Target, the Mu-like prophage FluMu protein gp41: MKTRLKLGVLYNGTLHHDVLVKILTVGGECQAAEVISDLGLSDKETLSTAEQMLVDLAYLAQQVEFDGIPREAVTPAYLLDNLATDDYVLINNEINQLRKKRMGVSEDQETANEA

Starting antibody Fv: VH: EVQLVESGGGLVQPGGSLRLSCAASGFSFIYYTMNWVRQAPGKGLEWVGEIQNEYANYTTHYAESVKGRFTISRDDSKNSLYLQMNSLKTEDTAVYYCARTSLDGPSLFAEEQKMNPWGQGTTVTVSS VL: DIVMTQTPLSLSVTPGQPASISCKSSQSLPVYYRYTSFNWVLQKPGQSPQRLIYEVSNRASGVPDRFSGSGSGTDFTLKISRVEAEDVGVYYCMQSDDGLTFGQGTKLEIK

Folding the sequences together gives this model.
């Protein structure tokens, strides 16, 4: 699902606003787990707030593609440094909407929204 | 410190109207889905409805029991949540709480998530 | 619509003894980024609801470590390792993925 970021992400001096949001696949989950392991976070009993955010961003990185930014550049560290809070909330909202659409939650929404 | 303070409760006759407010402070209100929850005397907690954030276009959802009679709104510039209640019935008698839902997605603002997301409540009595 | 069913609905416990409350959802709760939006809420007598456990097993601020949550899919459990007098109240399970859905509540009393 294509969407446009509010603030955008900076890459090589250029501000990028266009993002493709997609469902987390089994392959994406495996890739995120490998990244988390490479960060030394897979075996820790407890994570700091920053470490937990890096884990979350490893999964998010598998669910986004930014026009004009190579996939290998979209790391947890890059996202931590460059993804604004507004855009993080926007992307997660799009992921949730995509999930709900595939799960058929629209029927419950229609009955709840009737004025 | 996270605070949610409800106001606007009172005694109203069946068929009447009432507007509740919830003033929020101590957290990033604009990013959260906000909820109204009620509790009739001696009963459990019942969800009334929600209003989502700006990025979800302020979409609202309502419990079947209030659909068409209640309207939820928010003013992000004032960190405030509202519940407009019309065509009130005796079964709407309850304590009304505003409540914060966790953000969509992973643990953004993890320290805020540890805090109590419930207000103190305001009492609505619908009686002749 | 998701239905949350708690057992037992009432629990009378001698101080110092353990307690356990079960909650079953009518549908498997989805996992989002490896997290499940399942919560436990405590309402002490005469008070507003307060967060006890969020994300299945995380204790809210100020909640003692004698409280623990566990579960996945449709089955969730709250355990209190040693019940104290201050633990009296009504315990609600709650899903928060799509609106809020509460269990019926479990009233905890001291014998």
């Amino acid at each position: 699902m294509k969407t446009r970021l509010k603030l955008g992400v900076l890459y090589n001096g250029t501000l990028h606003h266009d993002v493709l949001v997609k469902i987390l696949t089994v392959g994406g989950e495996c890739q995120a787990a490998e990244v988390i392991s490479d960060l030394g976070l897979s075996d820790k009993e407890t994570l700091s707030t920053a470490e937990q955010m890096l884990v979350d961003l490893a999964y998010l990185a598998q669910q986004v593609e930014f026009d004009g930014i190579p996939r290998e550049a979209v790391t947890p560290a890059y996202l931590l440094d460059n993804l604004a809070t507004d855009d993080y909330v926007l992307i997660n909202n799009e992921i949730n909407q995509l999930r709900k659409k595939r799960m058929g939650v629209s029927e419950d929404q229609e009955t709840a929204n009737e004025a | 410190e996270v605070q949610l303070v409800e106001s606007g409760g009172g005694l109203v006759q069946p068929g009447g109207s009432l507007r509740l407010s919830c003033a929020a402070s101590g957290f990033s209100f604009i990013y959260y889905t906000m909820n109204w929850v009620r509790q009739a005397p001696g009963k459990g907690l019942e969800w009334v409805g929600e209003i989502q954030n700006e990025y979800a276009n302020y979409t609202t959802h309502y419990a079947e029991s209030v659909k068409g009679r209640f309207t939820i709104s928010r003013d992000d510039s004032k960190n405030s949540l509202y519940l407009q209640m019309n065509s009130l019935k005796t079964e709407d008698t309850a304590v009304y709480y505003c409540a914060r839902t966790s953000l969509d997605g992973p643990s953004l603002f993890a320290e805020e998530q540890k805090m109590n997301p419930w207000g103190q409540g305001t009492t609505v009595t619908v009686s002749s | 619509d998701i239905v949350m069913t708690q057992t037992p609905l009432s629990l009378s416990v001698t101080p110092g003894q353990p307690a356990s409350i079960s909650c079953k959802s009518s549908q498997s709760l989805p996992v989002y980024y490896r997290y499940t939006s399942f919560n436990w809420v405590l309402q002490k007598p005469g008070q507003s609801p307060q967060r006890l456990i969020y994300e299945v097993s995380n204790r809210a601020s100020g909640v003692p470590d004698r409280f623990s949550g566990s579960g996945s899919g449709t089955d969730f459990t709250l355990k209190i390792s040693r019940v104290e007098a201050e633990d009296v109240g009504v315990y609600y399970c709650m899903q928060s993925d799509d609106g809020l859905t509460f269990g019926q509540g479990t009233k905890l009393e001291i014998k």

The site was mostly helical. The heavy chain (HC) initially covered the target around Asp86, Tyr88 and Val89, while the light chain (LC) reached Tyr59, Gln63, Arg99 and Lys100. Both touched Asp56. Binder residues are marked HC or LC, unmarked residues belong to the target, and numbering is sequential along each chain. All structures and outcomes here were predicted by a model, and none was tested experimentally.

The HC Asn53→Leu mutant was predicted to engage the target less strongly than the starting design, which remained the working design. This CDR-H2 asparagine only grazed Val89, yet with leucine the complex could not be modelled reliably. So slight a contact did not explain the loss.

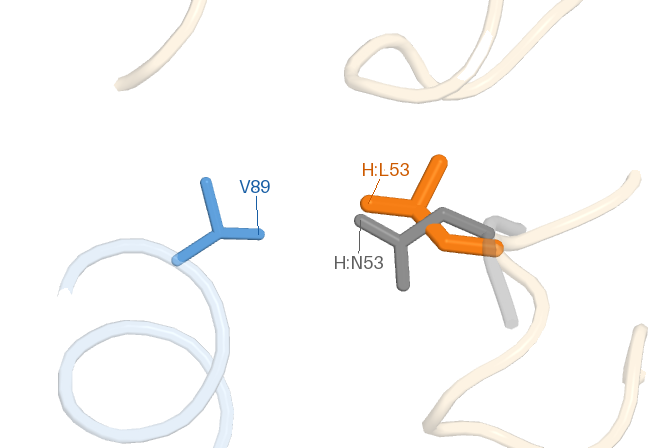
HC Asn53→Leu laid onto the earlier pose near Val89, with the old side chain gray, the new one orange and the target residue blue. Dashes in these pictures mark polar contacts in a single prediction; a bond that most other predictions lack is treated as absent in the text.

With LC Tyr32→Glu, the complex was expected to form about as readily as before, and the mutation was not kept. The CDR-L1 tyrosine had hydrogen-bonded to the side chain and backbone of Asn92 and rested against Ile95 and Arg99. Glutamate instead formed a salt bridge with Arg99, and in a shifted pose HC Ser107 gained contacts with Met53 and the Gln52 backbone. Gains and losses apparently cancelled.

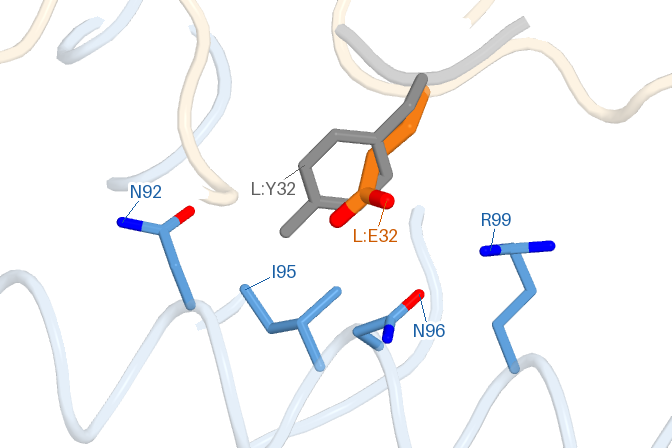
LC Tyr32→Glu with Asn92, Ile95, Asn96 and Arg99.

The LC Asp97→Glu mutant was much like the working design in predicted binding and was set aside. Lengthening this CDR-L3 side chain broke its salt bridge with Arg99, and neighboring LC Asp98 lost its bridge to Lys100. New packing of HC Phe109 against Val89 may have partly compensated.

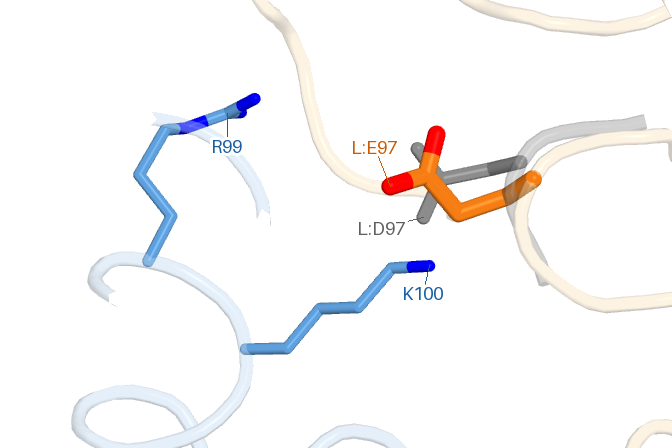
LC Asp97→Glu with Arg99 and Lys100.

In the model, the HC Asn53→Arg mutant engaged the target far less strongly than the working design. No dependable pose emerged. Since leucine had also hurt, this position beside Val89 may have suited a compact, neutral, polar side chain.

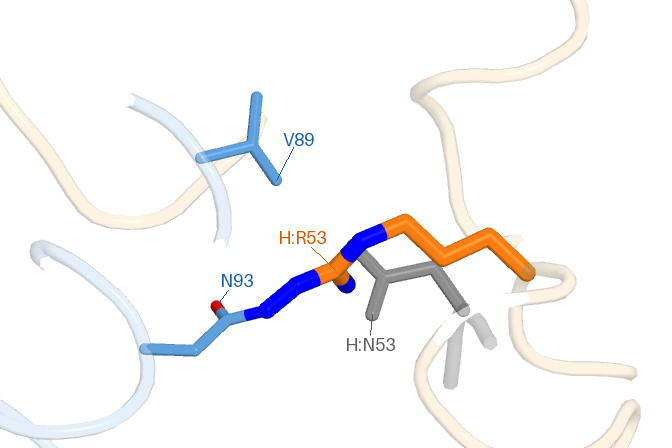
HC Asn53→Arg with Val89 and Asn93.

After HC Asn53→Leu + LC Tyr32→Phe, the complex was predicted to form less readily. Phenylalanine kept the ring that had met Ile95 and Arg99 but lacked a hydroxyl for hydrogen bonding, and the mutant's placement was uncertain. The HC mutation had been harmful alone, so the loss could not be pinned on the hydroxyl.

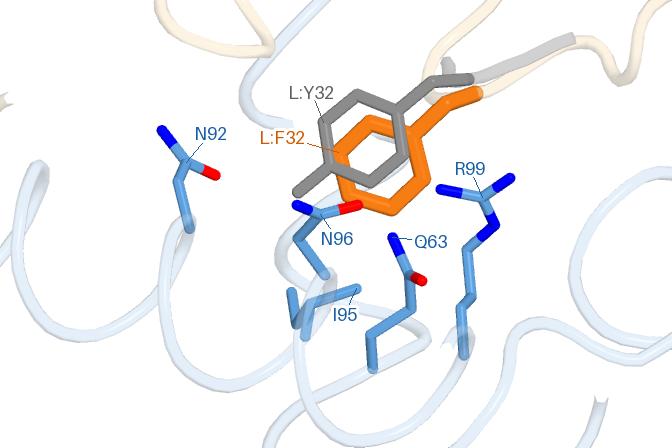
LC Tyr32→Phe with Gln63, Asn92, Ile95 and Arg99.

The HC Tyr31→Ser + HC Tyr55→Glu mutant was computed to be a far weaker binder than the working design. These tyrosines, in CDR-H1 and CDR-H2, had both covered Val89 and hydrogen-bonded to Asp86. The new contacts could not be assigned, but removing two rings and placing an acid near Asp86 were both plausible costs.

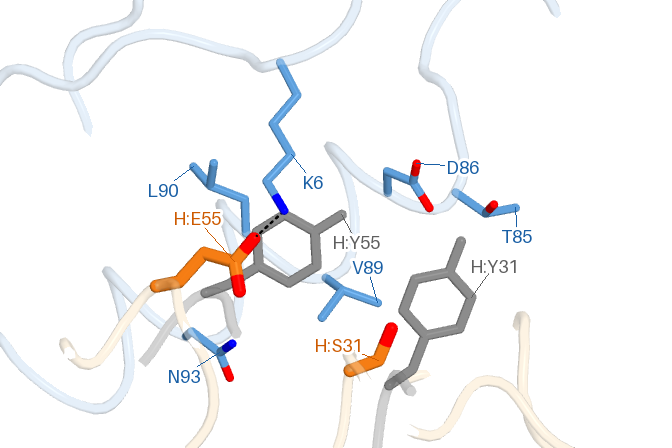
HC Tyr31→Ser + HC Tyr55→Glu with Lys6, Thr85, Asp86, Val89 and Leu90.

The HC Tyr55→Val + HC Leu108→Met mutant was predicted to engage the target less strongly than the working design. Valine lacked the reach and hydroxyl of the tyrosine that bonded to Asp86, while flexible methionine replaced a CDR-H3 leucine seated against Met53 and Tyr88. The pose was unresolved, and either change could have been responsible.

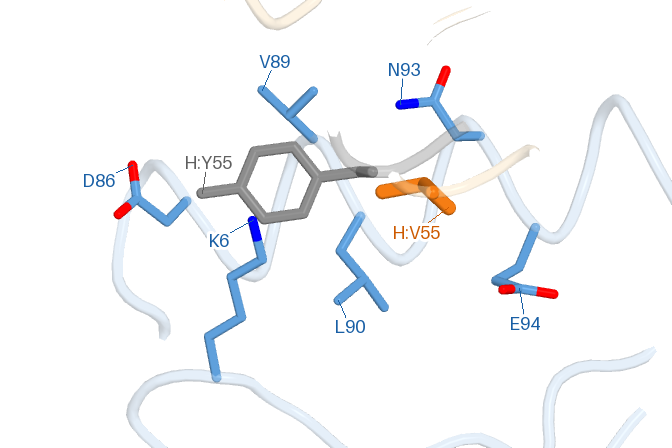
HC Tyr55→Val with Lys6, Asp86, Val89 and Leu90.

With HC Tyr31→Gly + LC Arg34→Lys, the complex was expected to form less readily. Glycine left no side chain to cover Thr85, Asp86 and Val89. Lysine preserved the charge of the CDR-L1 arginine that had leaned on Tyr59, but not its flat guanidinium group. The model gave no trustworthy arrangement, and the two effects could not be separated.

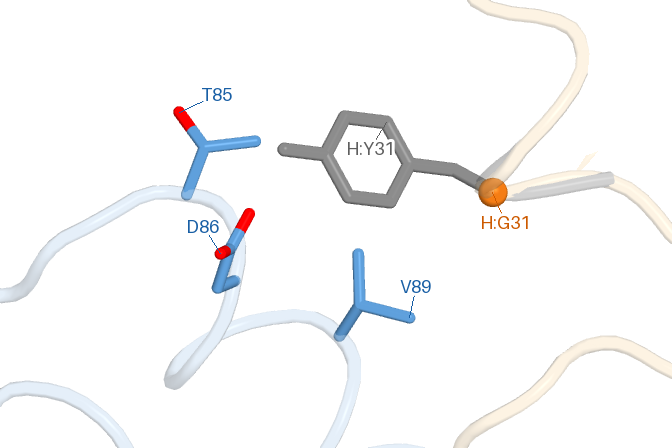
HC Tyr31→Gly laid onto the earlier pose, with Thr85, Asp86 and Val89.

The LC Tyr33→Leu mutant was about level with the working design in predicted binding and was not adopted. The CDR-L1 tyrosine had lain against Tyr59, Leu60 and Gln63, with hydrogen bonds to Gln63 and Asn92. Leucine only skimmed this patch, and the salt bridge from LC Asp98 to Lys100 also disappeared. The contacts did not explain why this was tolerated.

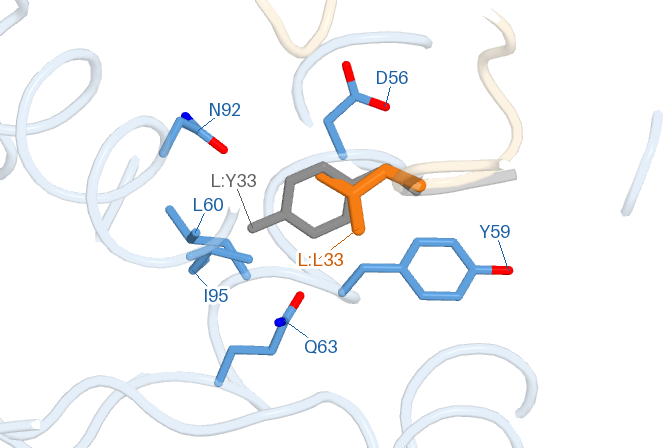
LC Tyr33→Leu with Tyr59, Leu60, Gln63 and Asn92.

As modelled, the HC Tyr55→His mutant engaged the target about as strongly as the working design, so tyrosine stayed. Histidine gave up Lys6, Asp86 and Val89, and HC Glu54 lost its salt bridge to Lys6. However, the smaller ring still met Leu90, reached Asn93 and hydrogen-bonded to Glu94. A polar aromatic residue seemed able to compensate by finding other partners.

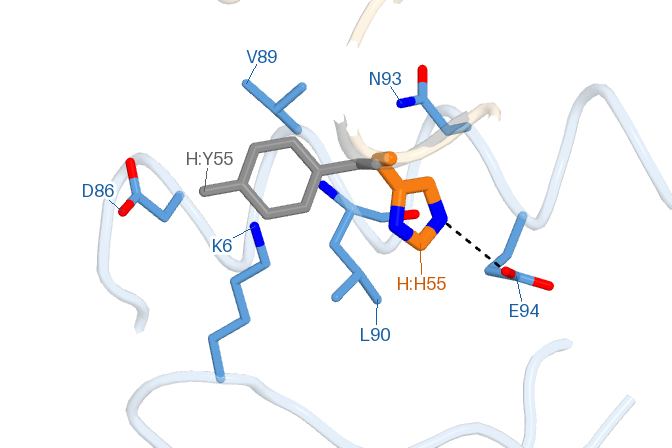
HC Tyr55→His with Lys6, Asp86, Leu90, Asn93 and Glu94.

After HC Tyr31→Asp + LC Asp98→Ser, the complex was predicted to form far less readily. One mutation exchanged a ring for a negative charge beside Asp86, and the other removed the CDR-L3 acid paired with Lys100. Repulsion and lost attraction may have combined, though there was no reliable pose to confirm this.

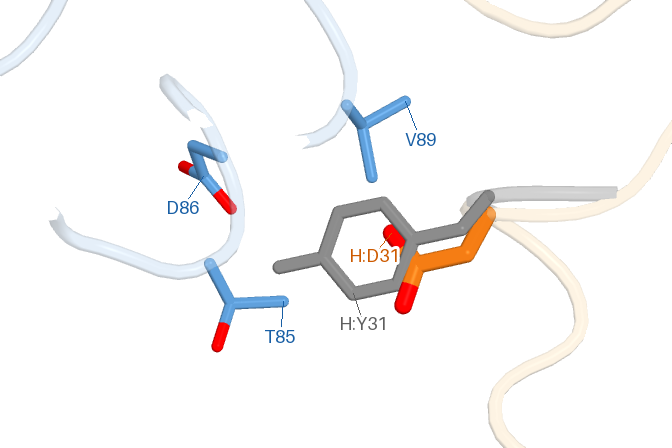
HC Tyr31→Asp laid onto the earlier pose, with Thr85, Asp86 and Val89.

The HC Ser107→Ala + HC Ala110→Arg mutant was essentially no different from the working design in computed binding and was dropped. In CDR-H3, the new alanine kept the backbone hydrogen bond to Asp56 but lost contact with Gln52. Arginine, replacing a residue that had merely brushed Thr49, hydrogen-bonded to Gln52. The pose shifted and LC Tyr35 lost its own bond to Gln52, suggesting an even exchange.

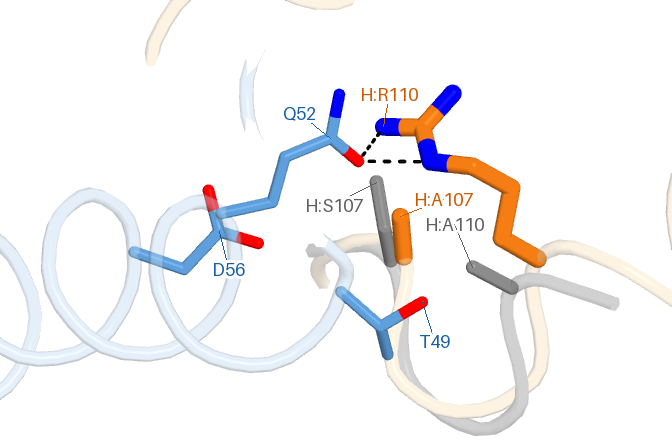
HC Ser107→Ala + HC Ala110→Arg with Thr49, Gln52 and Asp56.

The HC Ile30→Lys mutant was predicted to engage the target more strongly, and it became the working design. The CDR-H1 isoleucine had made no lasting contact, whereas lysine formed a salt bridge with Asp86. That charge pair apparently outweighed the loss of the bonds from LC Tyr32 to Asn92 and the packing of LC Arg34 against Tyr59.

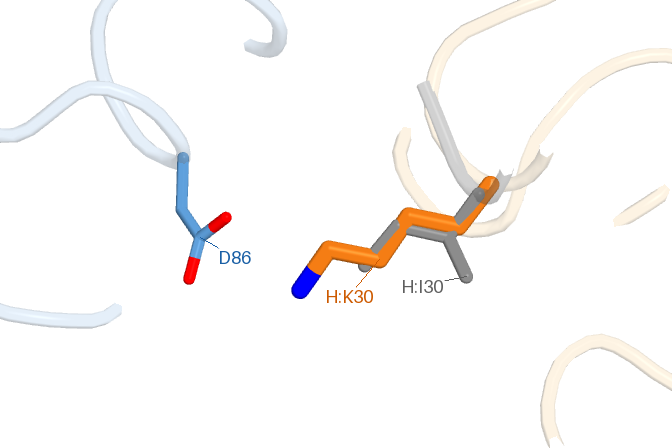
HC Ile30→Lys with Asp86.

With HC Asp104→Thr + HC Gly105→Phe added, the complex was expected to form more readily, and both CDR-H3 mutations were carried forward. Aspartate had hardly reached Asn92 and Asn96, while threonine sat against Asn96 and hydrogen-bonded to it. Phenylalanine traded glycine's backbone bond to Tyr88 for packing across Tyr88, Val89 and Asn92. Fuller coverage of this helix probably helped, but neither mutation was tried alone.

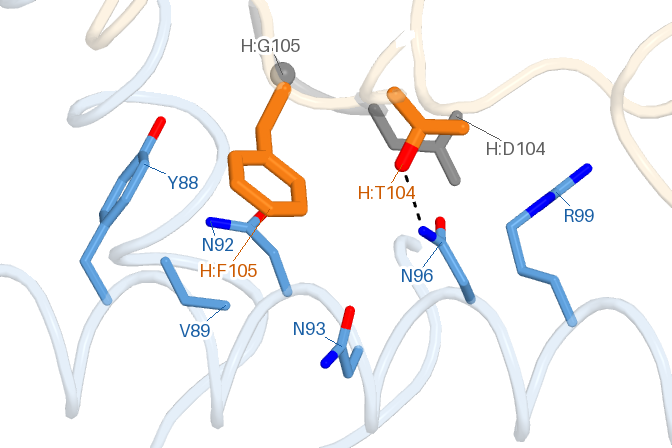
HC Asp104→Thr + HC Gly105→Phe with Tyr88, Val89, Asn92 and Asn96.

The HC Tyr55→Ser mutant was a weaker predicted binder than the working design and was discarded. In a shifted pose, serine touched Leu90 and hydrogen-bonded to Asn93, but the contacts with Lys6, Asp86 and Val89 were gone. Given that histidine had been tolerated, this suggested a preference for a ring's broad surface.

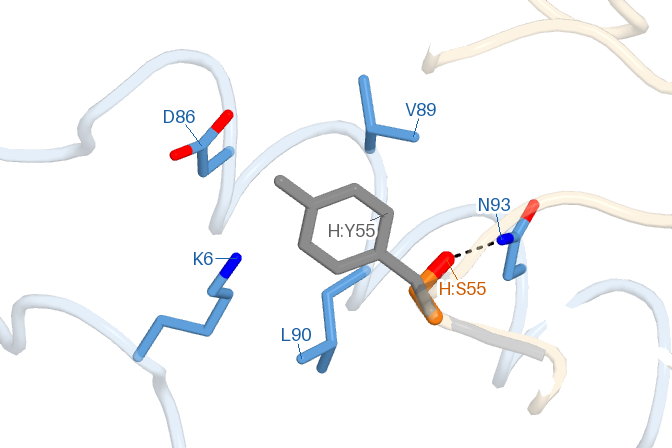
HC Tyr55→Ser with Lys6, Asp86, Val89, Leu90 and Asn93.

In the model, the HC Pro106→Ser mutant engaged the target more strongly than the working design, and the mutation was kept. This CDR-H3 proline had initially rested on Asp56 and Tyr88 but by now had no consistent partner. Serine packed against Tyr88 and hydrogen-bonded to it. HC Phe105 moved from Tyr88, Val89 and Asn92 to Asn96 and Arg99, and LC Tyr33 gained Leu24. Besides allowing the new bond, removing proline may have let the loop settle differently.

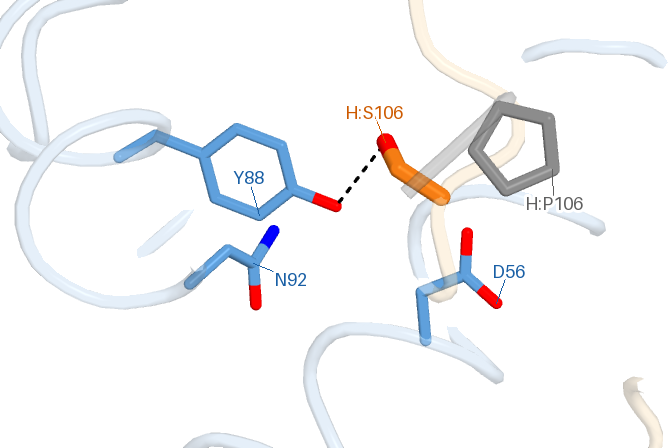
HC Pro106→Ser with Asp56, Tyr88 and Asn92.

The best design overall carried HC Ile30→Lys + HC Asp104→Thr + HC Gly105→Phe + HC Pro106→Ser. It was predicted to bind far better than the start, with a confidently modelled interface.

Final design: VH: EVQLVESGGGLVQPGGSLRLSCAASGFSFKYYTMNWVRQAPGKGLEWVGEIQNEYANYTTHYAESVKGRFTISRDDSKNSLYLQMNSLKTEDTAVYYCARTSLTFSSLFAEEQKMNPWGQGTTVTVSS VL: DIVMTQTPLSLSVTPGQPASISCKSSQSLPVYYRYTSFNWVLQKPGQSPQRLIYEVSNRASGVPDRFSGSGSGTDFTLKISRVEAEDVGVYYCMQSDDGLTFGQGTKLEIK

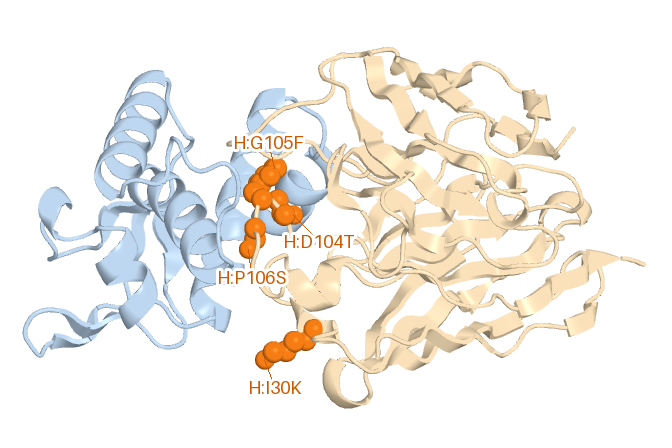
The final complex, with the target pale blue, the binder pale orange and side chains that differ from the start as orange spheres.

Overall, the predictions favored surrounding Asp86 with a positive charge, from HC Lys30, and hydrogen-bonding rings, from HC Tyr31 and HC Tyr55, which also covered Val89. In CDR-H3 they favored small hydroxyl side chains flanking an aromatic one: HC Thr104 at Asn96, HC Phe105 at Asn96 and Arg99, and HC Ser106 at Tyr88. Nonpolar HC Leu108 covered Met53 and Tyr88, and compact HC Asn53 ended up hydrogen-bonded to Asn93.

Elsewhere, the favored interface paired opposite charges: HC Glu54 with Lys6, LC Arg34 with Asp56 and LC Asp97 with Arg99. HC Ser107 and LC Tyr35 hydrogen-bonded to Asp56, and LC Tyr32 and LC Tyr33 to Gln63, although the single LC mutations tried made little difference. The predictions argued against leucine or arginine in place of HC Asn53, and against losing the ring of HC Tyr55. Replacing HC Tyr31 with a small or acidic residue also looked unfavorable, though that evidence came only from double mutants.